# Design review of a nanobody against a Myroides HPt domain

The target was an HPt domain-containing protein from Myroides, possibly a single domain of it, and the binder was a 121-residue nanobody. All structures and binding outcomes here came from computational prediction, not measurement.

Target sequence: MALHYDLGPILQTYNDDQALVNAGLIVFVEESKDLVKKIKIGINEKNYDDVAESMNILMPSLEFLGMEQAIEEASLIEEWAKEKGKTKAVKETFKIFKERVKRARKEIQKDFSL

Starting design: QVQLVESGGGLVQAGGSLRLSCAASGFTYPVLFMGWYRQAPGKQRELVAAITPLRRPNYADFVKGRFTISRGNAKNTVYLQMNSLSVEDTAVYYCATLGRDEDEPKVYIYWGQGTQVTVSS

Residues are numbered sequentially along each chain, not by an antibody scheme.

The starting design sat across a helical face of the target. In CDR1, Tyr29 rested on target Pro60 and Pro30 on target Asn56 and Ile57. Binder Leu32 lay among target Val27, Pro60, Ser61 and Phe64, while Phe33 covered target Leu20 and Ala23.

CDR2 faced an acidic patch. Its Thr52 and the backbone of Leu54 hydrogen-bonded to target Glu31, and Arg56 formed salt bridges with target Glu31 and Asp34. In CDR3, Leu98 touched target Phe64, Arg100 and Val107 met target Glu63, and Ile109 lay against target Tyr14 and Leu20.

## CDR2 at target Glu31

Trial 1, T52H, made the starting design less likely to bind, by the model. Binder Thr52 had both touched and hydrogen-bonded to target Glu31. The histidine variant could not be placed reliably, so its contacts were unknown, but the ring may have been too bulky for the site.

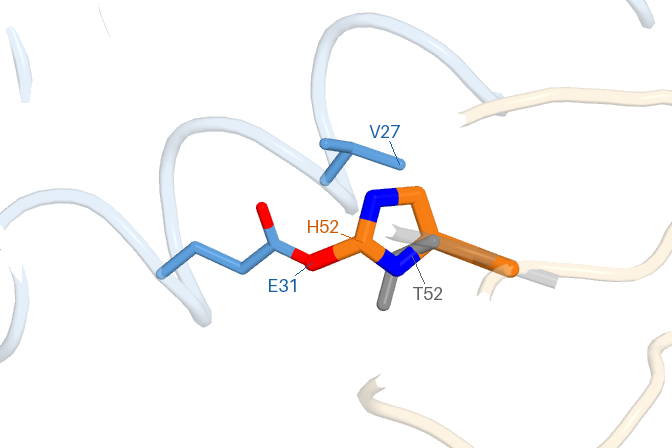
T52H is shown with target Val27 and Glu31, with the old side chain in gray, the new one in orange and target residues in blue. Only one of the repeated predictions is pictured each time, with dashes for its possible hydrogen bonds; the text goes by what most predictions agree on, which may be fewer bonds.

With T52F in trial 2, computed binding went down. Phenylalanine has no side-chain group to replace threonine's hydrogen bond to target Glu31, and it would put a large nonpolar ring beside a charge. That explanation remained an inference, since the predicted pose was uncertain.

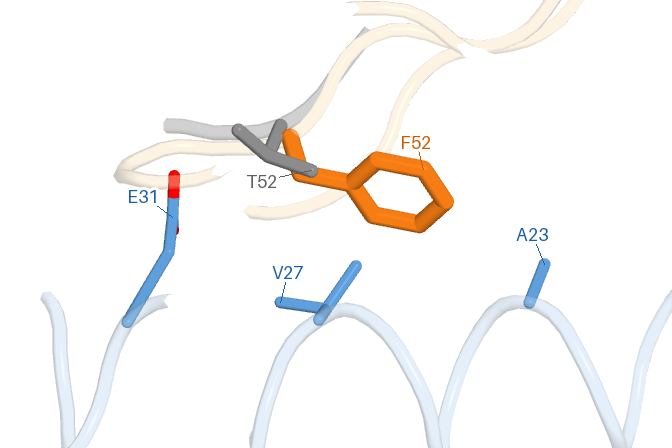
T52F is overlaid on the earlier design's pose, with target Ala23, Val27 and Glu31.

Trial 3, L54A, was expected to give a weaker binder. Binder Leu54 had leaned on target Glu31 and Leu35, and the variant had no dependable pose. Alanine could in principle keep the backbone hydrogen bond to Glu31, so lost side-chain packing seemed the likelier cause.

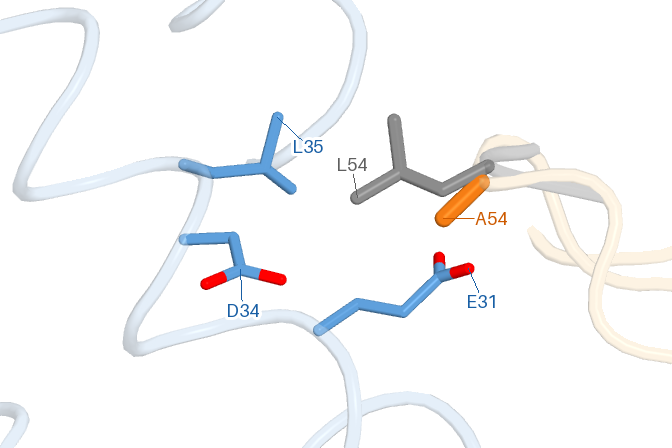
L54A is overlaid on the earlier design's pose, with target Glu31, Asp34 and Leu35.

## CDR1 across the helices

In trial 4, P30S raised computed binding and became the running best. Proline had only rested against target Asn56 and Ile57, whereas serine kept the Ile57 contact and hydrogen-bonded to Asn56. Binder Leu98 also reached target Leu20. Serine offers a backbone NH and a small hydroxyl, both absent from proline, which probably suited this polar neighbor.

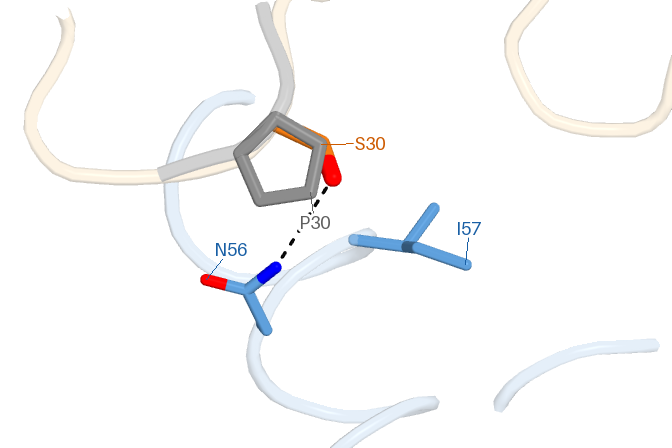
P30S is shown beside target Asn56 and Ile57.

Trial 5 added Y29L to the P30S design and was predicted to destabilize the complex. Binder Tyr29 had spread over target Asn56, Met59, Pro60 and Glu63, but leucine held no lasting contact, apparently lacking the ring's reach. Binder Leu32 and Phe33 picked up target Val27, while Ser30 lost target Ile57 and Tyr108 lost target Tyr14.

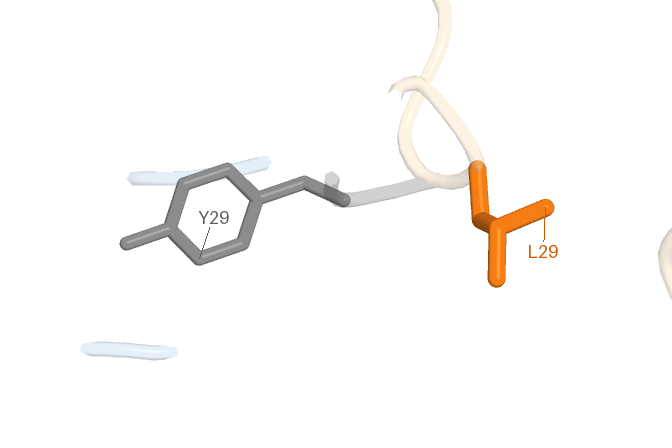
Y29L is shown with the old binder overlaid on the new pose and no target residue close enough to draw.

F33W, in trial 6, left computed binding about level and was not kept. In the running best, binder Phe33 touched target Ala23, and tryptophan extended this to Leu20. Binder Tyr37 gained contact with target Leu20 as Leu98 lost it, and binder Tyr108 left target Tyr14. The larger ring seemed to redistribute packing without improving it.

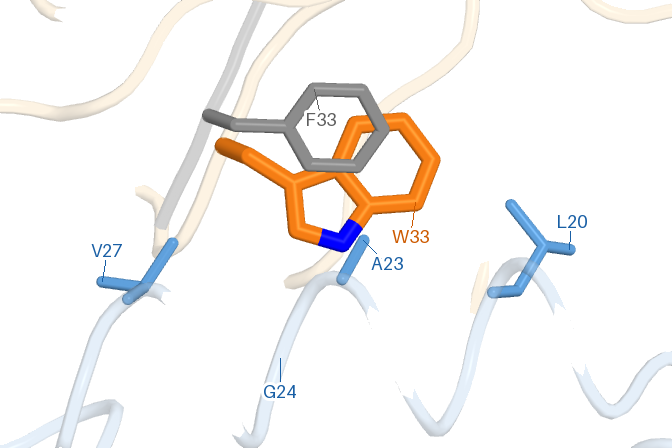
F33W is shown with target Leu20, Ala23, Gly24 and Val27.

## Polar contacts of CDR1 and CDR2

Trial 7, T52N, made the nanobody far less likely to bind, by the model. Binder Thr52 had fitted against target Val27 and Glu31 while hydrogen-bonding to the latter. Asparagine can also donate hydrogen bonds, so polarity alone appeared insufficient without threonine's compact, branched shape. No trustworthy pose emerged to explain the size of the drop.

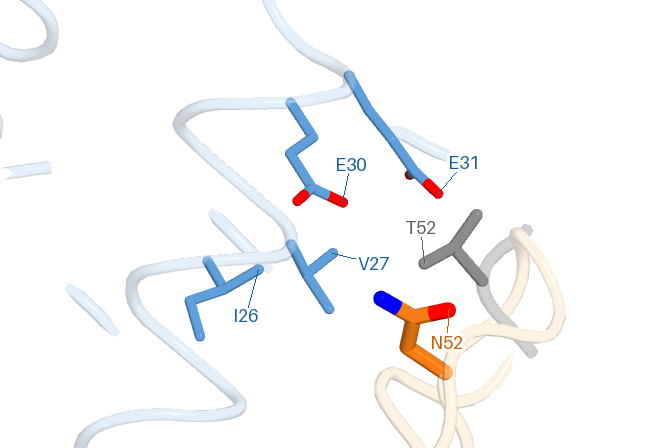
T52N is shown with target Ile26, Val27, Glu30 and Glu31.

Computed binding fell with S30L in trial 8. Serine had hydrogen-bonded to target Asn56 and touched Ile57, whereas the leucine variant's placement was uncertain. With both proline and leucine ranking below serine, this position seemed to prefer a small polar residue.

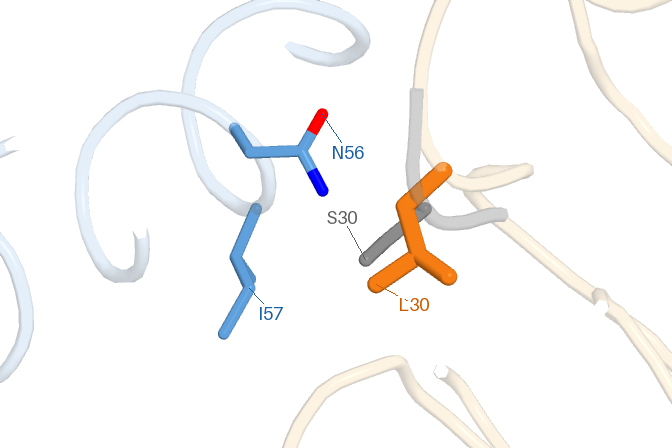
S30L is shown beside target Asn56 and Ile57.

Trial 9, R56N, was expected to bind about as well as the running best, which stayed in place. Arginine had formed salt bridges with target Glu31 and Asp34 and a hydrogen bond to the backbone of Glu30. Asparagine simply hydrogen-bonded to Glu31. The salt bridges may have added little, as often happens where water competes for surface charges.

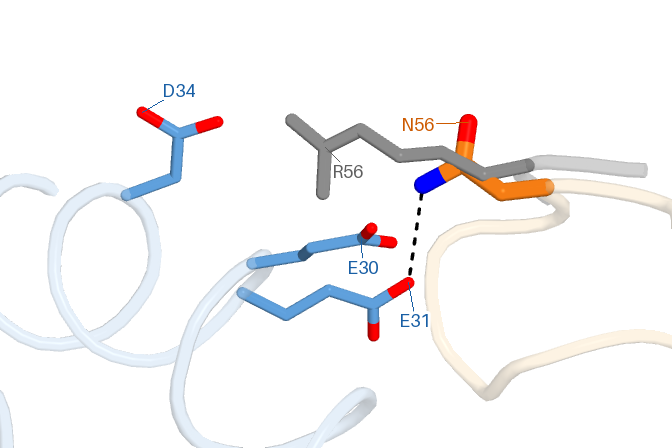
R56N is shown with target Glu30, Glu31 and Asp34.

## The target's Leu20 patch and acidic flank

In trial 10, I109P was predicted to stabilize the complex greatly, making P30S/I109P the running best. Binder Ile109 had touched only target Leu20 in the preceding design, while proline nestled against Ile10, Asp17 and Leu20. Binder Phe33 gained target Gly24 and Val27, and framework Tyr37 reached target Leu20, although Leu54 lost its backbone hydrogen bond to target Glu31. Proline restricts the backbone and may have held CDR3 in a shape that seated neighboring residues more closely.

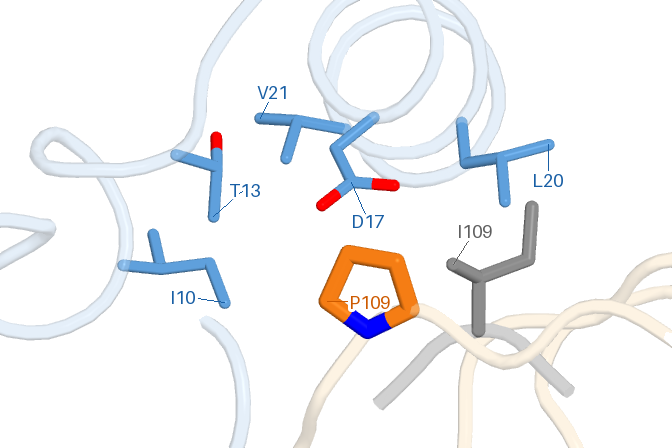
I109P is shown with target Ile10, Thr13, Asp17, Leu20 and Val21.

Trial 11, R56K, made no appreciable difference to computed binding and was not carried forward. Lysine kept the salt bridge to target Asp34 and lay against Glu31, but lacked arginine's salt bridge there and its bond to the Glu30 backbone. Together with the asparagine result, this suggested a position tolerant of different polar side chains.

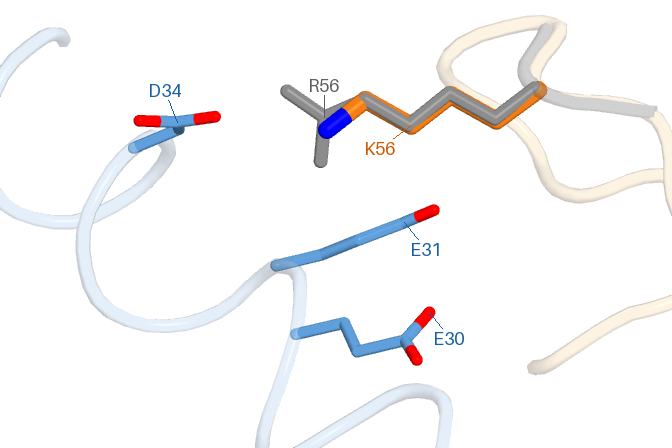
R56K is shown with target Glu30, Glu31 and Asp34.

F33I gave a weaker predicted binder in trial 12. Binder Phe33 now spanned target Leu20, Ala23, Gly24 and Val27, of which isoleucine reached only Ala23 and Val27. Binder Thr52 and Pro53 gained target Val27, and Ser30 exchanged its backbone-to-backbone bond with target Asn56 for another hydrogen bond to that residue. Alanine and glycine leave a shallow surface on a helix, which a flat ring probably covered better than a branched chain.

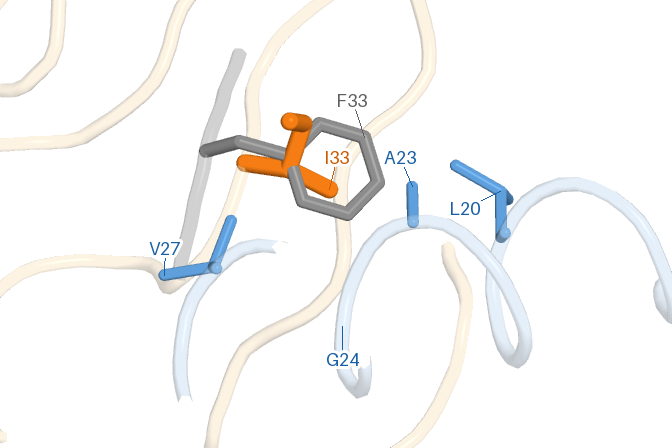
F33I is shown with target Leu20, Ala23, Gly24 and Val27.

Trial 13, P109S, lowered computed binding. Serine touched target Tyr14 and Asp17 and hydrogen-bonded to the latter, but gave up proline's contacts with Ile10 and Leu20. The backbone bond between binder Ser30 and target Asn56 also disappeared. A new polar contact apparently could not replace the ring's nonpolar packing and rigidity.

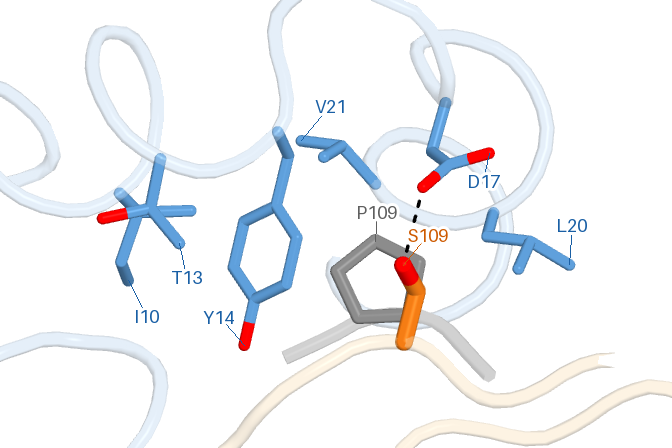
P109S is shown with target Ile10, Thr13, Tyr14, Asp17, Leu20 and Val21.

## Loop contacts around the hydrophobic center

Trial 14 applied Y29L to P30S/I109P, and the variant was less likely to bind, by the model. Tyrosine had covered target Asn56, Met59 and Pro60, and leucine again found no stable partner. Binder Ser30 lost its backbone bond to target Asn56 and its contact with Ile57, while Pro109 came off target Leu20. In both backgrounds, the tyrosine seemed to help seat its neighbor.

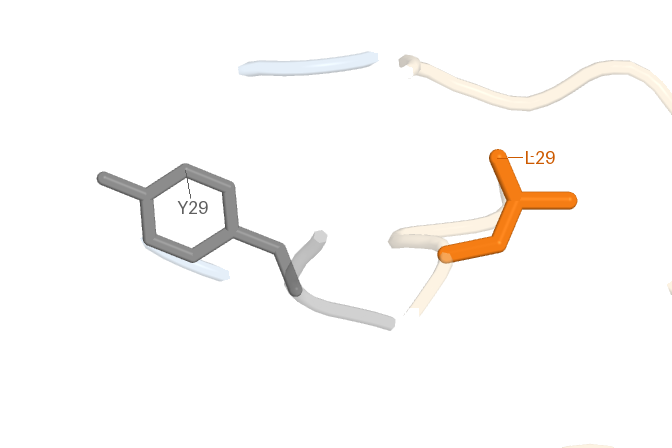
Y29L is shown with the old binder laid onto the new pose, where no target residue is near enough to appear.

In trial 15, T52K was predicted to destabilize the complex. Lysine traded threonine's hold on target Glu31 for contact with Val27 and a salt bridge to Glu30. Binder Pro53, Leu54 and Arg55 gained contacts at target Glu30 or Glu31, but Arg56 lost its bond to the Glu30 backbone, and binder Ser30 lost its links to target Asn56 and Ile57. Although its charge matched the patch, the long side chain probably disturbed the fit.

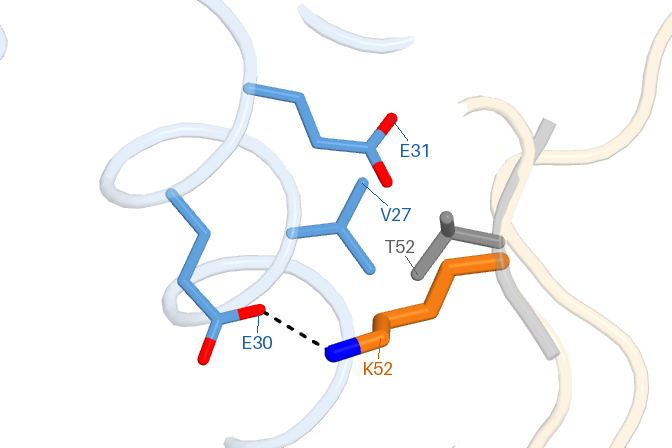
T52K is shown with target Val27, Glu30 and Glu31.

P109G, in trial 16, was expected to weaken binding. Where proline had pressed against target Ile10, Asp17 and Leu20, glycine only grazed Tyr14 and Leu20. Binder Leu54 regained its backbone bond to target Glu31, but Ser30 lost its own to target Asn56, and Ala96 left target Leu20. Isoleucine, serine and glycine all ranked below proline, consistent with a need for both packing and backbone restraint.

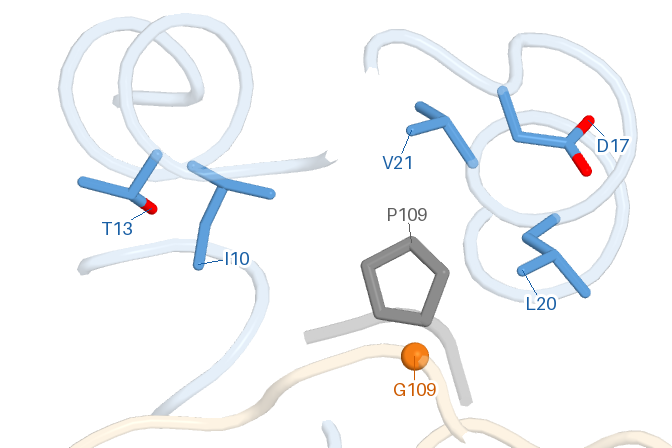
P109G is shown with target Ile10, Thr13, Asp17, Leu20 and Val21.

## CDR3 and CDR1 between the target helices

Computed binding went up with K106G in trial 17, and the change joined the running best. Binder Lys106 had rested on target Pro9, whereas glycine hydrogen-bonded through its backbone to target Glu63. Binder Thr52 also gained contact with target Val27. Glycine allows backbone angles that other residues disfavor, which may have let CDR3 turn toward Glu63.

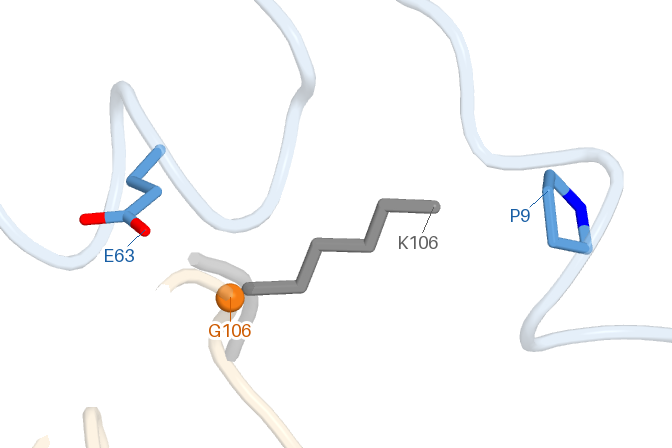
K106G is shown with target Pro9 and Glu63.

Trial 18, F33N, left the nanobody less likely to bind, by the model. Asparagine merely brushed target Leu20, Ala23, Gly24 and Val27, all of which phenylalanine had covered. Binder Pro53 gained target Val27, while Arg45 no longer packed against target Asp16. A short polar amide seemed poorly matched to this nonpolar strip, where only the aromatic side chains had fared well.

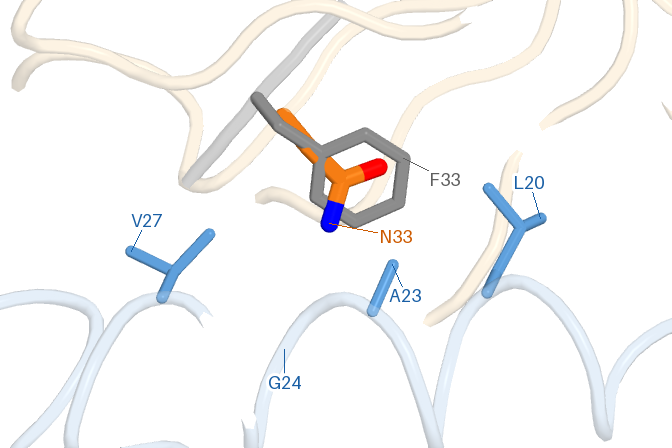
F33N is shown with target Leu20, Ala23, Gly24 and Val27.

In trial 19, L32S reduced computed binding. Leucine had filled the space by target Pro60, Ser61 and Phe64, but serine made only glancing contact with Gly24 and Val27. The backbone bonds from binder Ser30 to target Asn56 and from binder Gly106 to target Glu63 were also lost. Leu32 thus appeared to be a hydrophobic anchor that supported nearby polar contacts.

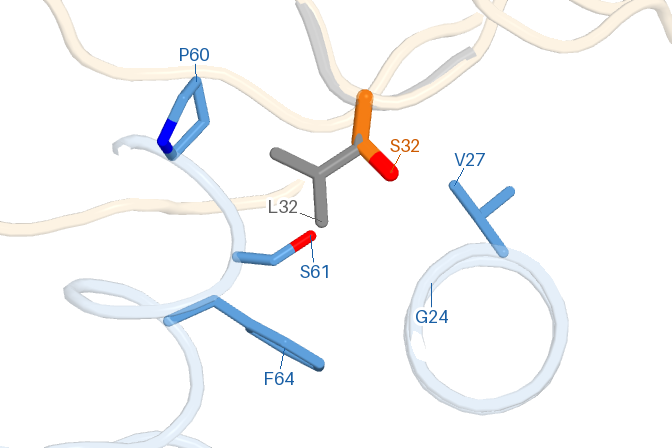
L32S is shown with target Gly24, Val27, Pro60, Ser61 and Phe64.

## The interface as a whole

The highest-ranked design was P30S/K106G/I109P. It was expected to be a far stronger binder than the start, and its interface was predicted with confidence.

Final design: QVQLVESGGGLVQAGGSLRLSCAASGFTYSVLFMGWYRQAPGKQRELVAAITPLRRPNYADFVKGRFTISRGNAKNTVYLQMNSLSVEDTAVYYCATLGRDEDEPGVYPYWGQGTQVTVSS

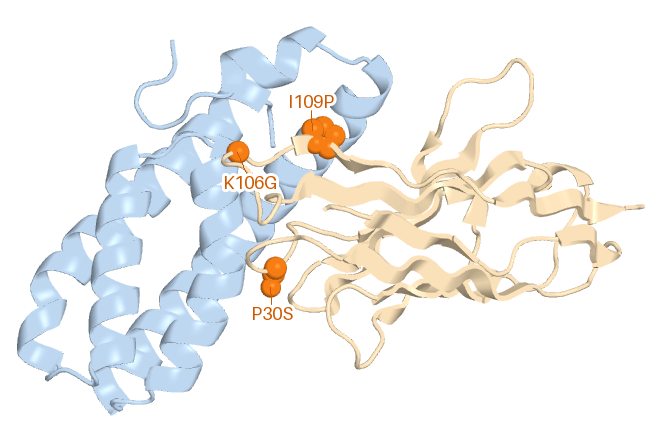
The whole final complex is shown with the target in pale blue, the binder in pale orange and the side chains that differ from the start as orange spheres.

The predictions favored nonpolar cover for the target's helices: an aromatic ring at binder position 33 over target Leu20, Ala23, Gly24 and Val27, leucine at 32 against target Pro60 and Phe64, and tyrosine at 29 over target Met59 and Pro60. Binder Tyr37, Ala96, Leu98 and Trp111 also gathered around target Leu20, while Arg45 and Arg100 paired with target Asp16 and Glu63 respectively, though no trial tested these positions.

Around that center, the model preferred compact residues. These were serine at binder position 30 for bonding to target Asn56, threonine at 52 for target Glu31, glycine at 106 for a backbone bond to target Glu63, and above all proline at 109 against target Asp17 and Leu20. Binder position 56 was permissive, accepting arginine, lysine or asparagine.

The predictions argued against shrinking the side chains at binder positions 29, 32, 33 and 54, adding bulk at 30, or replacing Thr52 or Pro109, even where the replacement offered a new salt bridge or hydrogen bond.